The chemical problem at this site on the CHRD domain-containing protein from Betaproteobacteria was how to cover a hydrophobic stretch of loop and strand without stranding its polar groups. Prolines, a valine and an isoleucine offered surface to pack against, while the backbone, nearby histidines and a helix glutamine offered hydrogen bonds that depend on distance and angle.

Target sequence: MKTTAVLSAALLALAGCATVQDKMPDWMPGSGAIKVSLTGAEEVPPVNTQASGSGSFRVGSDGTISGSVTTKGVQGTMAHIHQGAKGANGPVIVPLAQSGDTYSVPAGRKLTEAQMQALKAGNLYVNVHSDRYKGGEVRAQLTP

Starting nanobody (VHH): EVQLVESGGGLVQAGGSLRLSCVASGITISDDILAWYRQPPGNERDWVATIYGDETEYADSVKGRFTVSRDNAKNTLYLQMNSLEPEDTATYYCWDNAHDIWGQGTLVTVSS

The predicted pose of the binder on its target:
């Protein structure tokens, strides 16, 4: 079976299906985006709050991570990605940069191989902290 | 050569205290996320404490008893362990997130 080489995909993309995925809009199926919906009920211990958050992240095959979350009803002081299973707390691994109610991964950030395995196992989470809830007010696991 | 070297472990009676040190060489740790982990005998490595800037976080099992701190001038991470319990018996490791390196560990044994 002869496959005609599609050289036009060669923004060096021939070797990189990941390159195609990285350019897809977040809403498109197969985009590789990790959608999150942050709630107080997902915190450990659970937080009774009307606040919420939402967003998405992308993690490339080399561990490069990007994305952001936006909150509503949180007087947020900081936000992070942590390593921890659902129902458990764990260490900060990626601090997020705050701009208003949006918390974004800084440019150039990479996950380690161990952190990539934790992601695949559902053992990374994002949360947003507040003065009232210093351990976090709203949280979601990152589910690829 | 890049390395983290833990020290300060030993045998201590329940209710006692120890301070662990983790000295970094070949890298500067002042802006890094740094953590302590421990591995109890026959068990997996568990997270203990994390420091990043002025932020500190602790596992529930050690909150109020353990304090993580850093001395940037000495390029050293510390873990002050108070009110030690036999369940704290483990090999303690330090870890630097940015460089993904671990120390060799220091054994803490808490006797009843």
């Amino acid at each position: 079976m002869k496959t005609t080489a599609v050289l036009s995909a060669a923004l060096l993309a021939l070797a990189g299906c990941a390159t195609v995925q990285d350019k897809m809009p977040d809403w498109m199926p197969g985009s590789g985006a990790i959608k999150v919906s942050l709630t107080g009920a997902e915190e450990v211990p659970p937080v009774n709050t009307q606040a919420s958050g939402s967003g998405s992240f992308r993690v490339g095959s080399d561990g490069t991570i990007s994305g952001s979350v936006t909150t509503k009803g949180v007087q947020g002081t900081m936000a992070h990605i942590h390593q921890g299973a659902k129902g458990a707390n764990g260490p900060v691994i990626v601090p997020l940069a705050q701009s208003g109610d949006t918390y974004s991964v800084p440019a150039g950030r990479k996950l380690t191989e161990a952190q990539m395995q934790a992601l695949k196992a559902g053992n990374l989470y994002v949360n947003v902290h507040s003065d009232r809830y210093k351990g976090g007010e709203v949280r979601a696991q990152l589910t690829p | 050569e890049v390395q983290l070297v833990e020290s300060g472990g030993g045998l201590v009676q329940a209710g006692g205290s120890l301070r662990l040190s983790c000295v970094a060489s070949g890298i500067t740790i002042s802006d890094d996320i740094l953590a302590w982990y421990r591995q109890p005998p026959g068990n997996e490595r568990d997270w203990v404490a994390t420091i990043y800037g002025d932020e500190t976080e602790y596992a529930d099992s050690v909150k109020g008893r353990f304090t993580v701190s850093r001395d940037n001038a000495k390029n050293t991470l510390y873990l002050q362990m108070n009110s030690l319990e036999p369940e704290d018996t483990a090999t303690y490791y330090c870890w630097d997130n940015a460089h993904d390196i671990w120390g060799q560990g220091t054994l803490v044994t808490v006797s009843s």

None of these binders was made or assayed, so every structure and outcome is a computed prediction. Numbering is sequential along each chain rather than by an antibody scheme. A script chose the changes, applying each set to the binder that was the running best at the time.

## Mutant 1: Y52->E and A98->F

Y52->E with A98->F was predicted to be very unfavorable for binding compared with the starting design. In CDR2, the binder's Y52 had rested against target P95, while A98 in CDR3 had no stable contact. The mutant could not be placed reliably on the target. Aromatic rings pair well with proline, so substituting a charge plausibly hurt, although the added bulk at 98 may also have mattered.

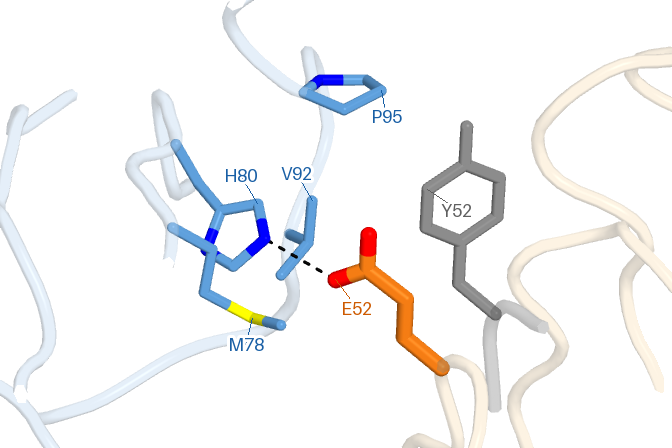
Y52->E near target M78, H80, V92 and P95, with the old side chain gray, the new one orange and target residues blue. Each close-up shows one of several predicted models, with close polar atoms joined by dashes; only those that persist from model to model count as bonds in the text.

## Mutant 2: E57->F and N97->E

For E57->F with N97->E, expected binding was much weaker than the running best's. E57 in CDR2 had hydrogen-bonded to the backbone of target V92, and N97 in CDR3 to target Q115 and the backbone of target I93. No dependable binding mode remained. Phenylalanine cannot replace the former bond, and glutamate lacks asparagine's side-chain donor, so either change could have been responsible.

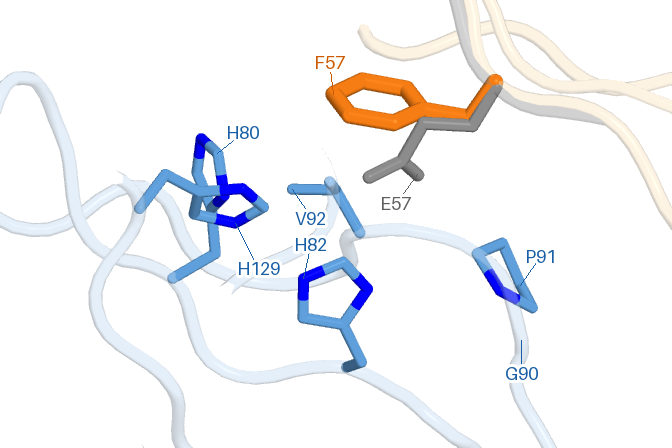
E57->F overlaid on the earlier pose, near target H80, H82, P91, V92 and H129.

## Mutant 3: T50->I and Y52->S

Under T50->I and Y52->S, predicted binding was far worse. These CDR2 residues had each covered a target proline, T50 lying on P91 and Y52 on P95, and the mutant's placement was uncertain. Serine was probably too short to replace the ring, and isoleucine may have crowded the threonine's spot.

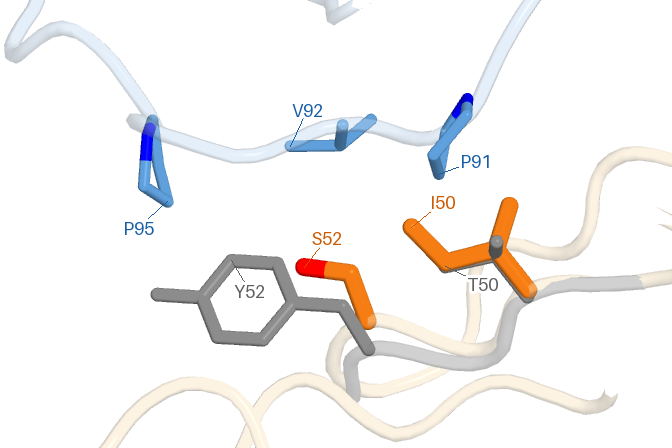
T50->I and Y52->S superimposed on the earlier pose, with target P91, V92 and P95.

## Mutant 4: T50->S and Y52->K

Once T50->S and Y52->K were introduced, binding was expected to fall steeply relative to the running best. The same proline contacts were at stake, and no convincing complex emerged. Serine lacks threonine's methyl group, and lysine is flexible and charged where tyrosine is flat, so both likely made poorer partners for proline.

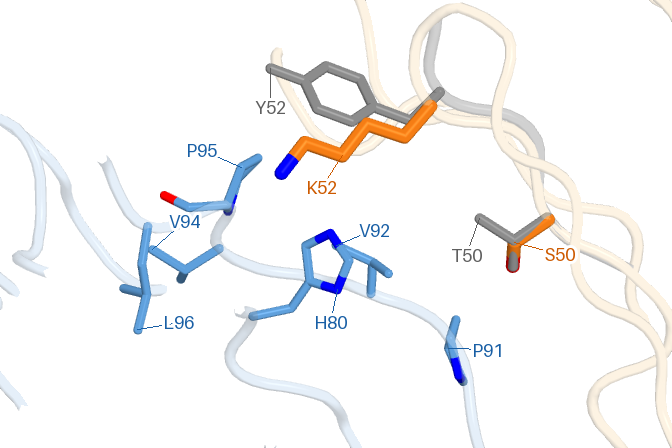
T50->S and Y52->K on the earlier pose, near target H80, P91, V92 and P95.

## Mutant 5: W95->L and D100->L

W95->L with D100->L was computed to be strongly unfavorable for binding. In CDR3, the binder's W95 had only grazed target I93 and Q115, while D100 lay against target T112. The mutant had no clear docking position. The tryptophan may have supported the CDR3 loop, or leucine may have suited the polar threonine poorly, but the pairing left this unresolved.

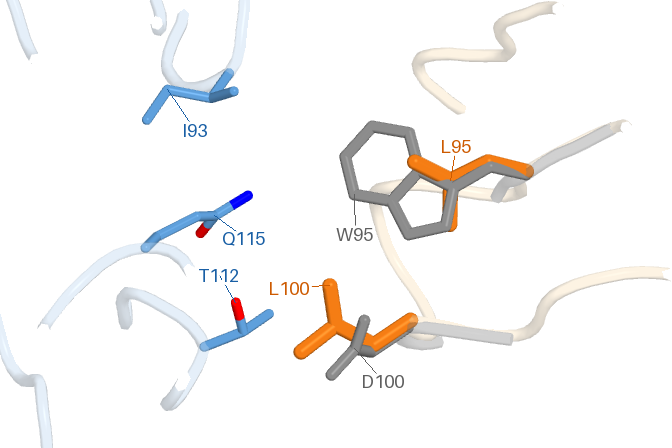
D100->L and W95->L overlaid on the earlier pose, with target I93, T112 and Q115.

## Mutant 6: I33->L and E55->H

For I33->L with E55->H, predicted binding was about on par with the running best's. L33 in CDR1 covered target V92, I93 and P95 just as isoleucine had, consistent with their equal size and similar hydrophobicity. H55 in CDR2 kept the packing against target M78 but lost the glutamate's hydrogen bond to target H80. The binder's Y52 now packed against H80 and hydrogen-bonded to it, which may have compensated. Neither change was carried forward.

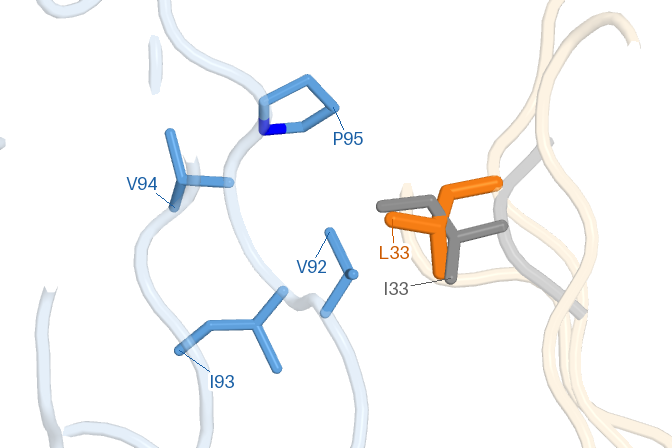
I33->L beside target V92, I93, V94 and P95.

## Mutant 7: I33->L and N97->W

Under I33->L and N97->W, modelled binding was much worse, and the binder's position became unreliable. Since L33 had been tolerated in mutant 6, suspicion fell mainly on the tryptophan. A bulky indole was unlikely to reproduce the small amide's hydrogen bonds to target I93 and Q115.

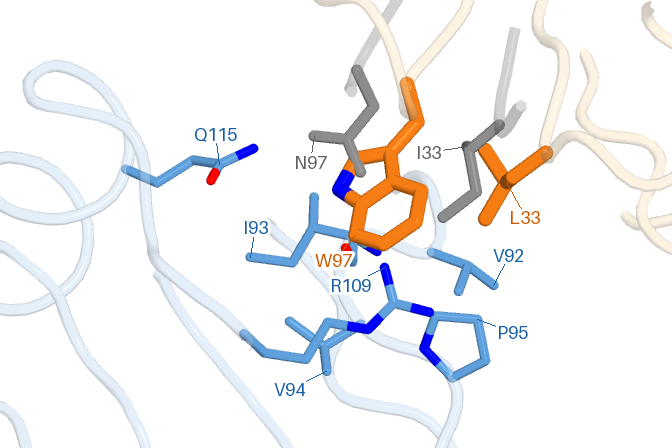
N97->W and I33->L near target V92, I93, P95, R109 and Q115.

## Mutant 8: I33->V and N97->D

With I33->V and N97->D in place, binding was expected to drop sharply below the running best's. Both changes looked conservative, yet no trustworthy complex resulted. Valine had less reach toward target V92, I93 and P95. Aspartate kept asparagine's shape but replaced its donor with a negative charge, a likely mismatch beside the target I93 backbone.

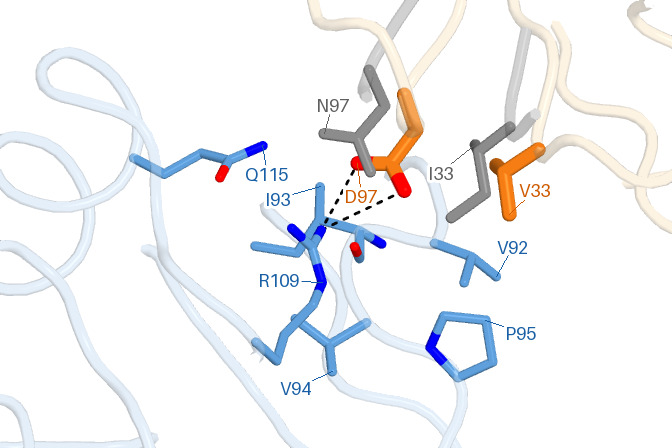
N97->D and I33->V with target V92, I93, P95, R109 and Q115.

## Mutant 9: T50->G and Y52->G

T50->G with Y52->G was predicted to be highly unfavorable for binding. The side chains that had covered target P91 and P95 were gone, and the binder found no settled position. Besides removing that packing, the glycines may have loosened CDR2.

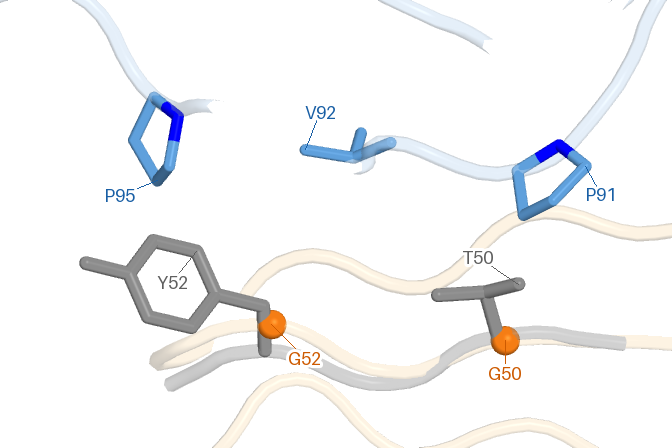
T50->G and Y52->G superimposed on the earlier pose, beside target P91, V92 and P95.

## Mutant 10: I33->M and E55->L

For I33->M with E55->L, expected binding was far weaker than the running best's, with no well-defined interface. Flexible methionine may have fitted target V92, I93 and P95 less snugly than isoleucine. Leucine at 55 could not hydrogen-bond to target H80, but mutant 6 had lost that bond without apparent harm, so that loss alone was a poor explanation.

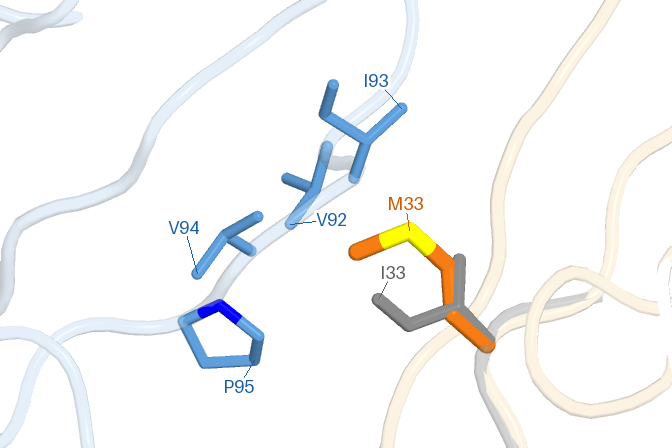
I33->M on the earlier pose, with target V92, I93, V94 and P95.

## Mutant 11: I33->W and E57->Q

Under I33->W and E57->Q, computed binding was much worse, and the docking was uncertain. Tryptophan was probably too large for the space isoleucine had filled against target V92, I93 and P95. Glutamine could in principle still bond to the target V92 backbone, though it is a weaker acceptor than glutamate.

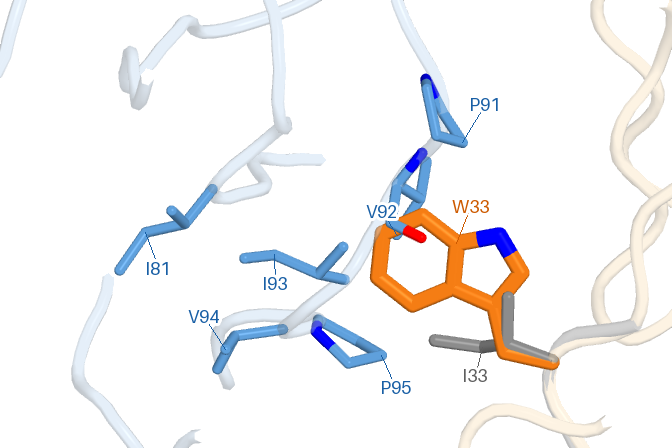
I33->W overlaid on the earlier pose, near target I81, P91, V92, I93 and P95.

## Mutant 12: E55->D and D100->K

Once E55->D and D100->K were made, binding was expected to decrease greatly relative to the running best. No reliable arrangement was found. The shorter aspartate may have fallen short of target M78 and H80, while lysine put a long, oppositely charged side chain where D100 had met target T112.

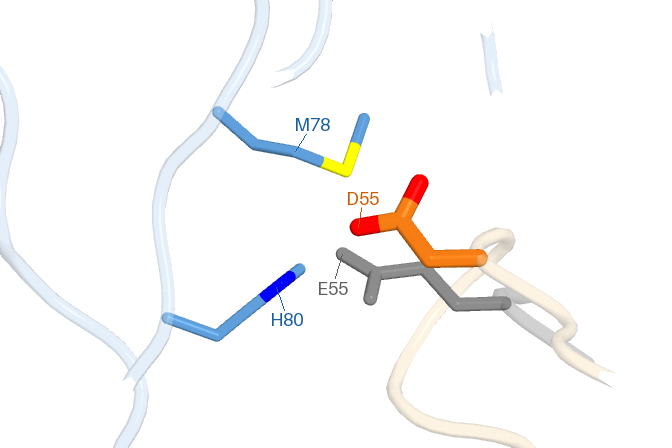
E55->D beside target M78 and H80.

## Mutant 13: Y52->W and E57->V

Y52->W with E57->V was modelled as very unfavorable for binding, and the binder could not be positioned with confidence. Valine's side chain could not keep the hydrogen bond to the target V92 backbone. Tryptophan preserved an aromatic face for target P95 but may have been too wide. The starting design remained the running best.

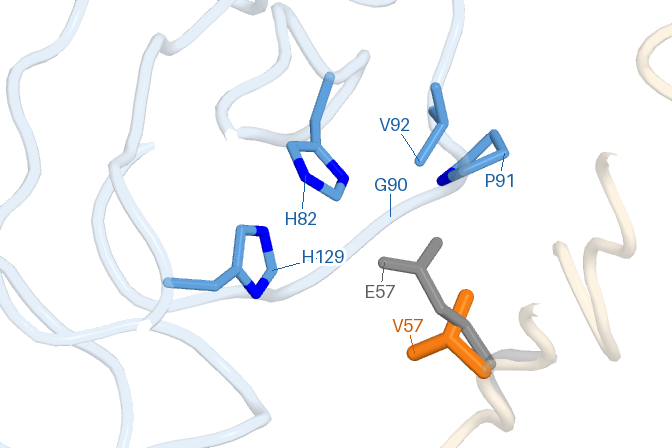
E57->V on the earlier pose, near target H82, G90, P91, V92 and H129.

## Mutant 14: D32->N and H99->R

For D32->N with H99->R, predicted binding was stronger than the running best's. Neither position 32 in CDR1 nor 99 in CDR3 touched the target consistently, before or after. The binder's N97 did add packing against target I93 to its hydrogen bonds. A shift in loop shape or the more positive charge might have helped, but the contacts did not establish a cause. Both changes were carried forward.

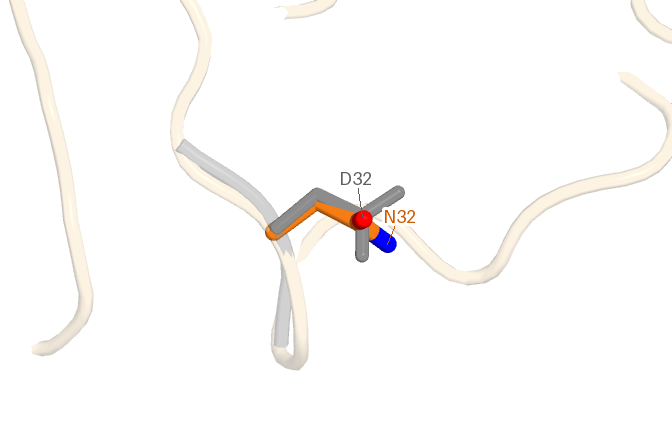
D32->N, with no target residue near enough to be shown.

## Mutant 15: I33->W and N97->M

Under I33->W and N97->M, predicted binding was far worse than for the new running best, and no credible binding mode appeared. Methionine might have packed against target I93, but could not replace the amide's hydrogen bonds to that residue and target Q115. Tryptophan at 33 again risked crowding the hydrophobic stretch.

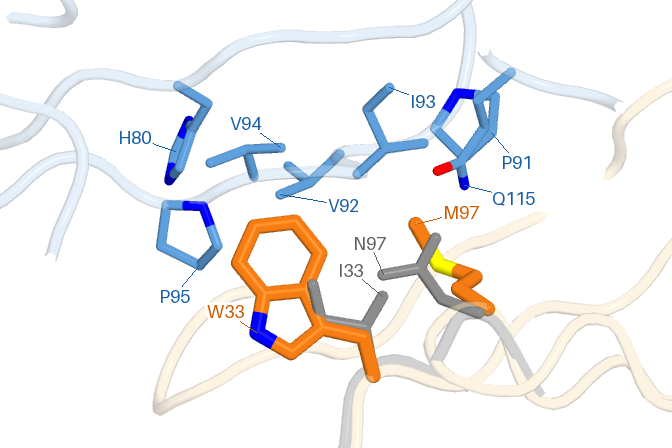
I33->W and N97->M superimposed on the earlier pose, near target H80, V92, I93, P95 and Q115.

## Mutant 16: I33->Y and W95->Y

With I33->Y and W95->Y, binding was expected to fall far below the running best's. The resulting geometry was unreliable. Tyrosine put another large ring where isoleucine had met target V92, I93 and P95. The binder's W95 had only brushed target P91, I93 and Q115, so any cost of replacing it may have been structural.

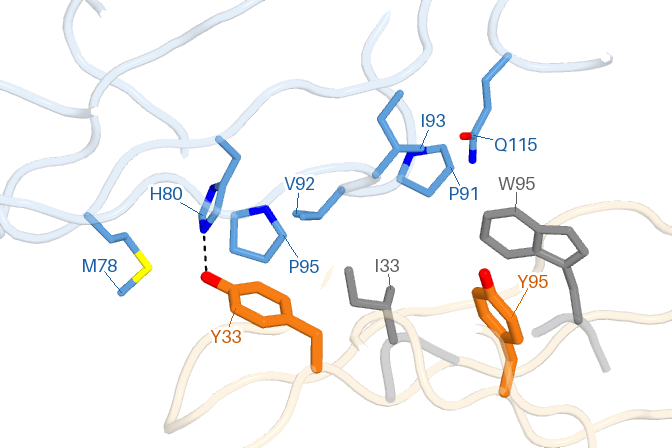
I33->Y and W95->Y with target M78, H80, P91, I93, P95 and Q115.

## Mutant 17: I33->L and T50->G

I33->L with T50->G was computed to be strongly unfavorable for binding, leaving the complex poorly defined. Given leucine's showing in mutant 6, glycine was the likelier cause. It removed the side chain that had met target P91 and may have made the binder's backbone more mobile.

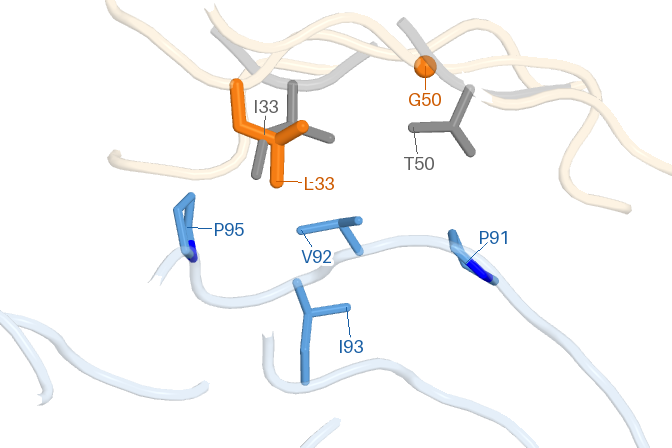
I33->L and T50->G near target P91, V92, I93 and P95.

## Mutant 18: I29->V and D100->T

For I29->V with D100->T, expected binding was much stronger than the running best's. Position 29 in CDR1 made no lasting contact in either form. Whereas D100 had simply leaned on target T112, T100 hydrogen-bonded to it and packed against target T112, A114 and Q115. Threonine's hydroxyl and methyl groups plausibly suited this partly polar, partly nonpolar patch at the helix, though a contribution from V29 could not be excluded.

Elsewhere, the binder's framework Y37 gained packing against target P91, and its N97 gained a backbone hydrogen bond to target Q115. The binder's I33 lost contact with target I93, and its E55 lost the bond to target H80. Both changes were kept.

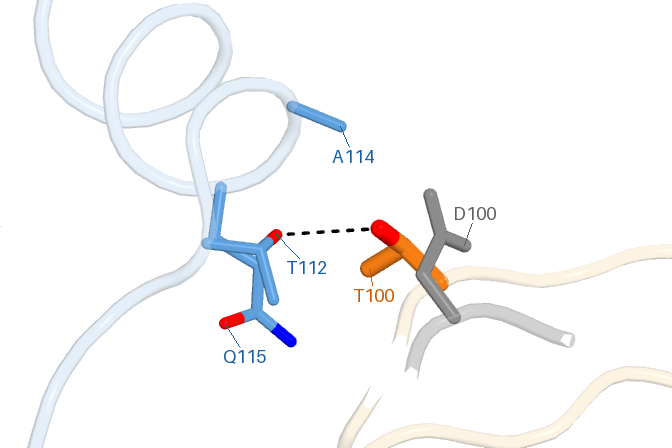
D100->T beside target T112, A114 and Q115.

## What the target asked of a binder

Mutant 18 was the overall best, carrying I29->V, D32->N, H99->R and D100->T. It had a confidently modelled interface and was predicted to bind far better than the starting design.

Final sequence: EVQLVESGGGLVQAGGSLRLSCVASGITVSDNILAWYRQPPGNERDWVATIYGDETEYADSVKGRFTVSRDNAKNTLYLQMNSLEPEDTATYYCWDNARTIWGQGTLVTVSS

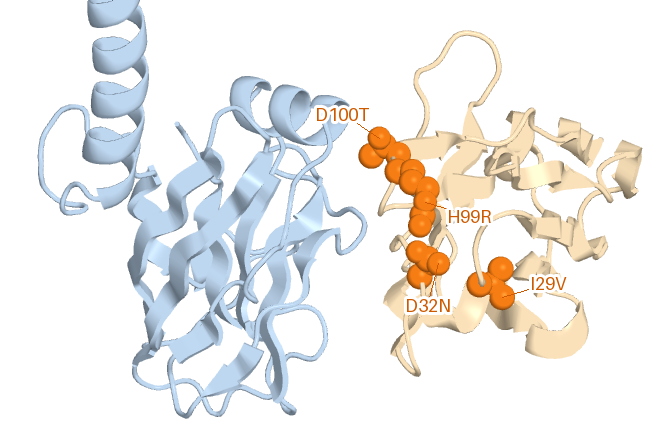
The whole final complex, with the target pale blue, the binder pale orange and side chains that differ from the start as orange spheres.

The predictions favored a binder that kept the target's prolines covered. Binder Y37, W47, T50 and W95 gathered around target P91, with W47 also spanning target N89 and G90. Binder I33 and Y52 covered target P95, and in the final model Y52 also touched target V92 and hydrogen-bonded to target H80. That pointed to a medium, branched hydrophobe at 33, threonine at 50 and tyrosine at 52. Binder E55 lay against target M78, and its hydrogen bond to target H80 appeared dispensable.

In CDR3, the predictions favored compact, neutral polar side chains: asparagine at 97 for target I93 and Q115, and threonine at 100 for target T112, A114 and Q115. They disfavored every mutant that put an aromatic ring at binder position 33 or replaced its T50, Y52, E57, W95 or N97, as well as those with leucine or lysine at 100. Because all changes came in pairs, these single-position preferences remained inferences, but both predicted gains came from keeping the central contact residues and changing those around them.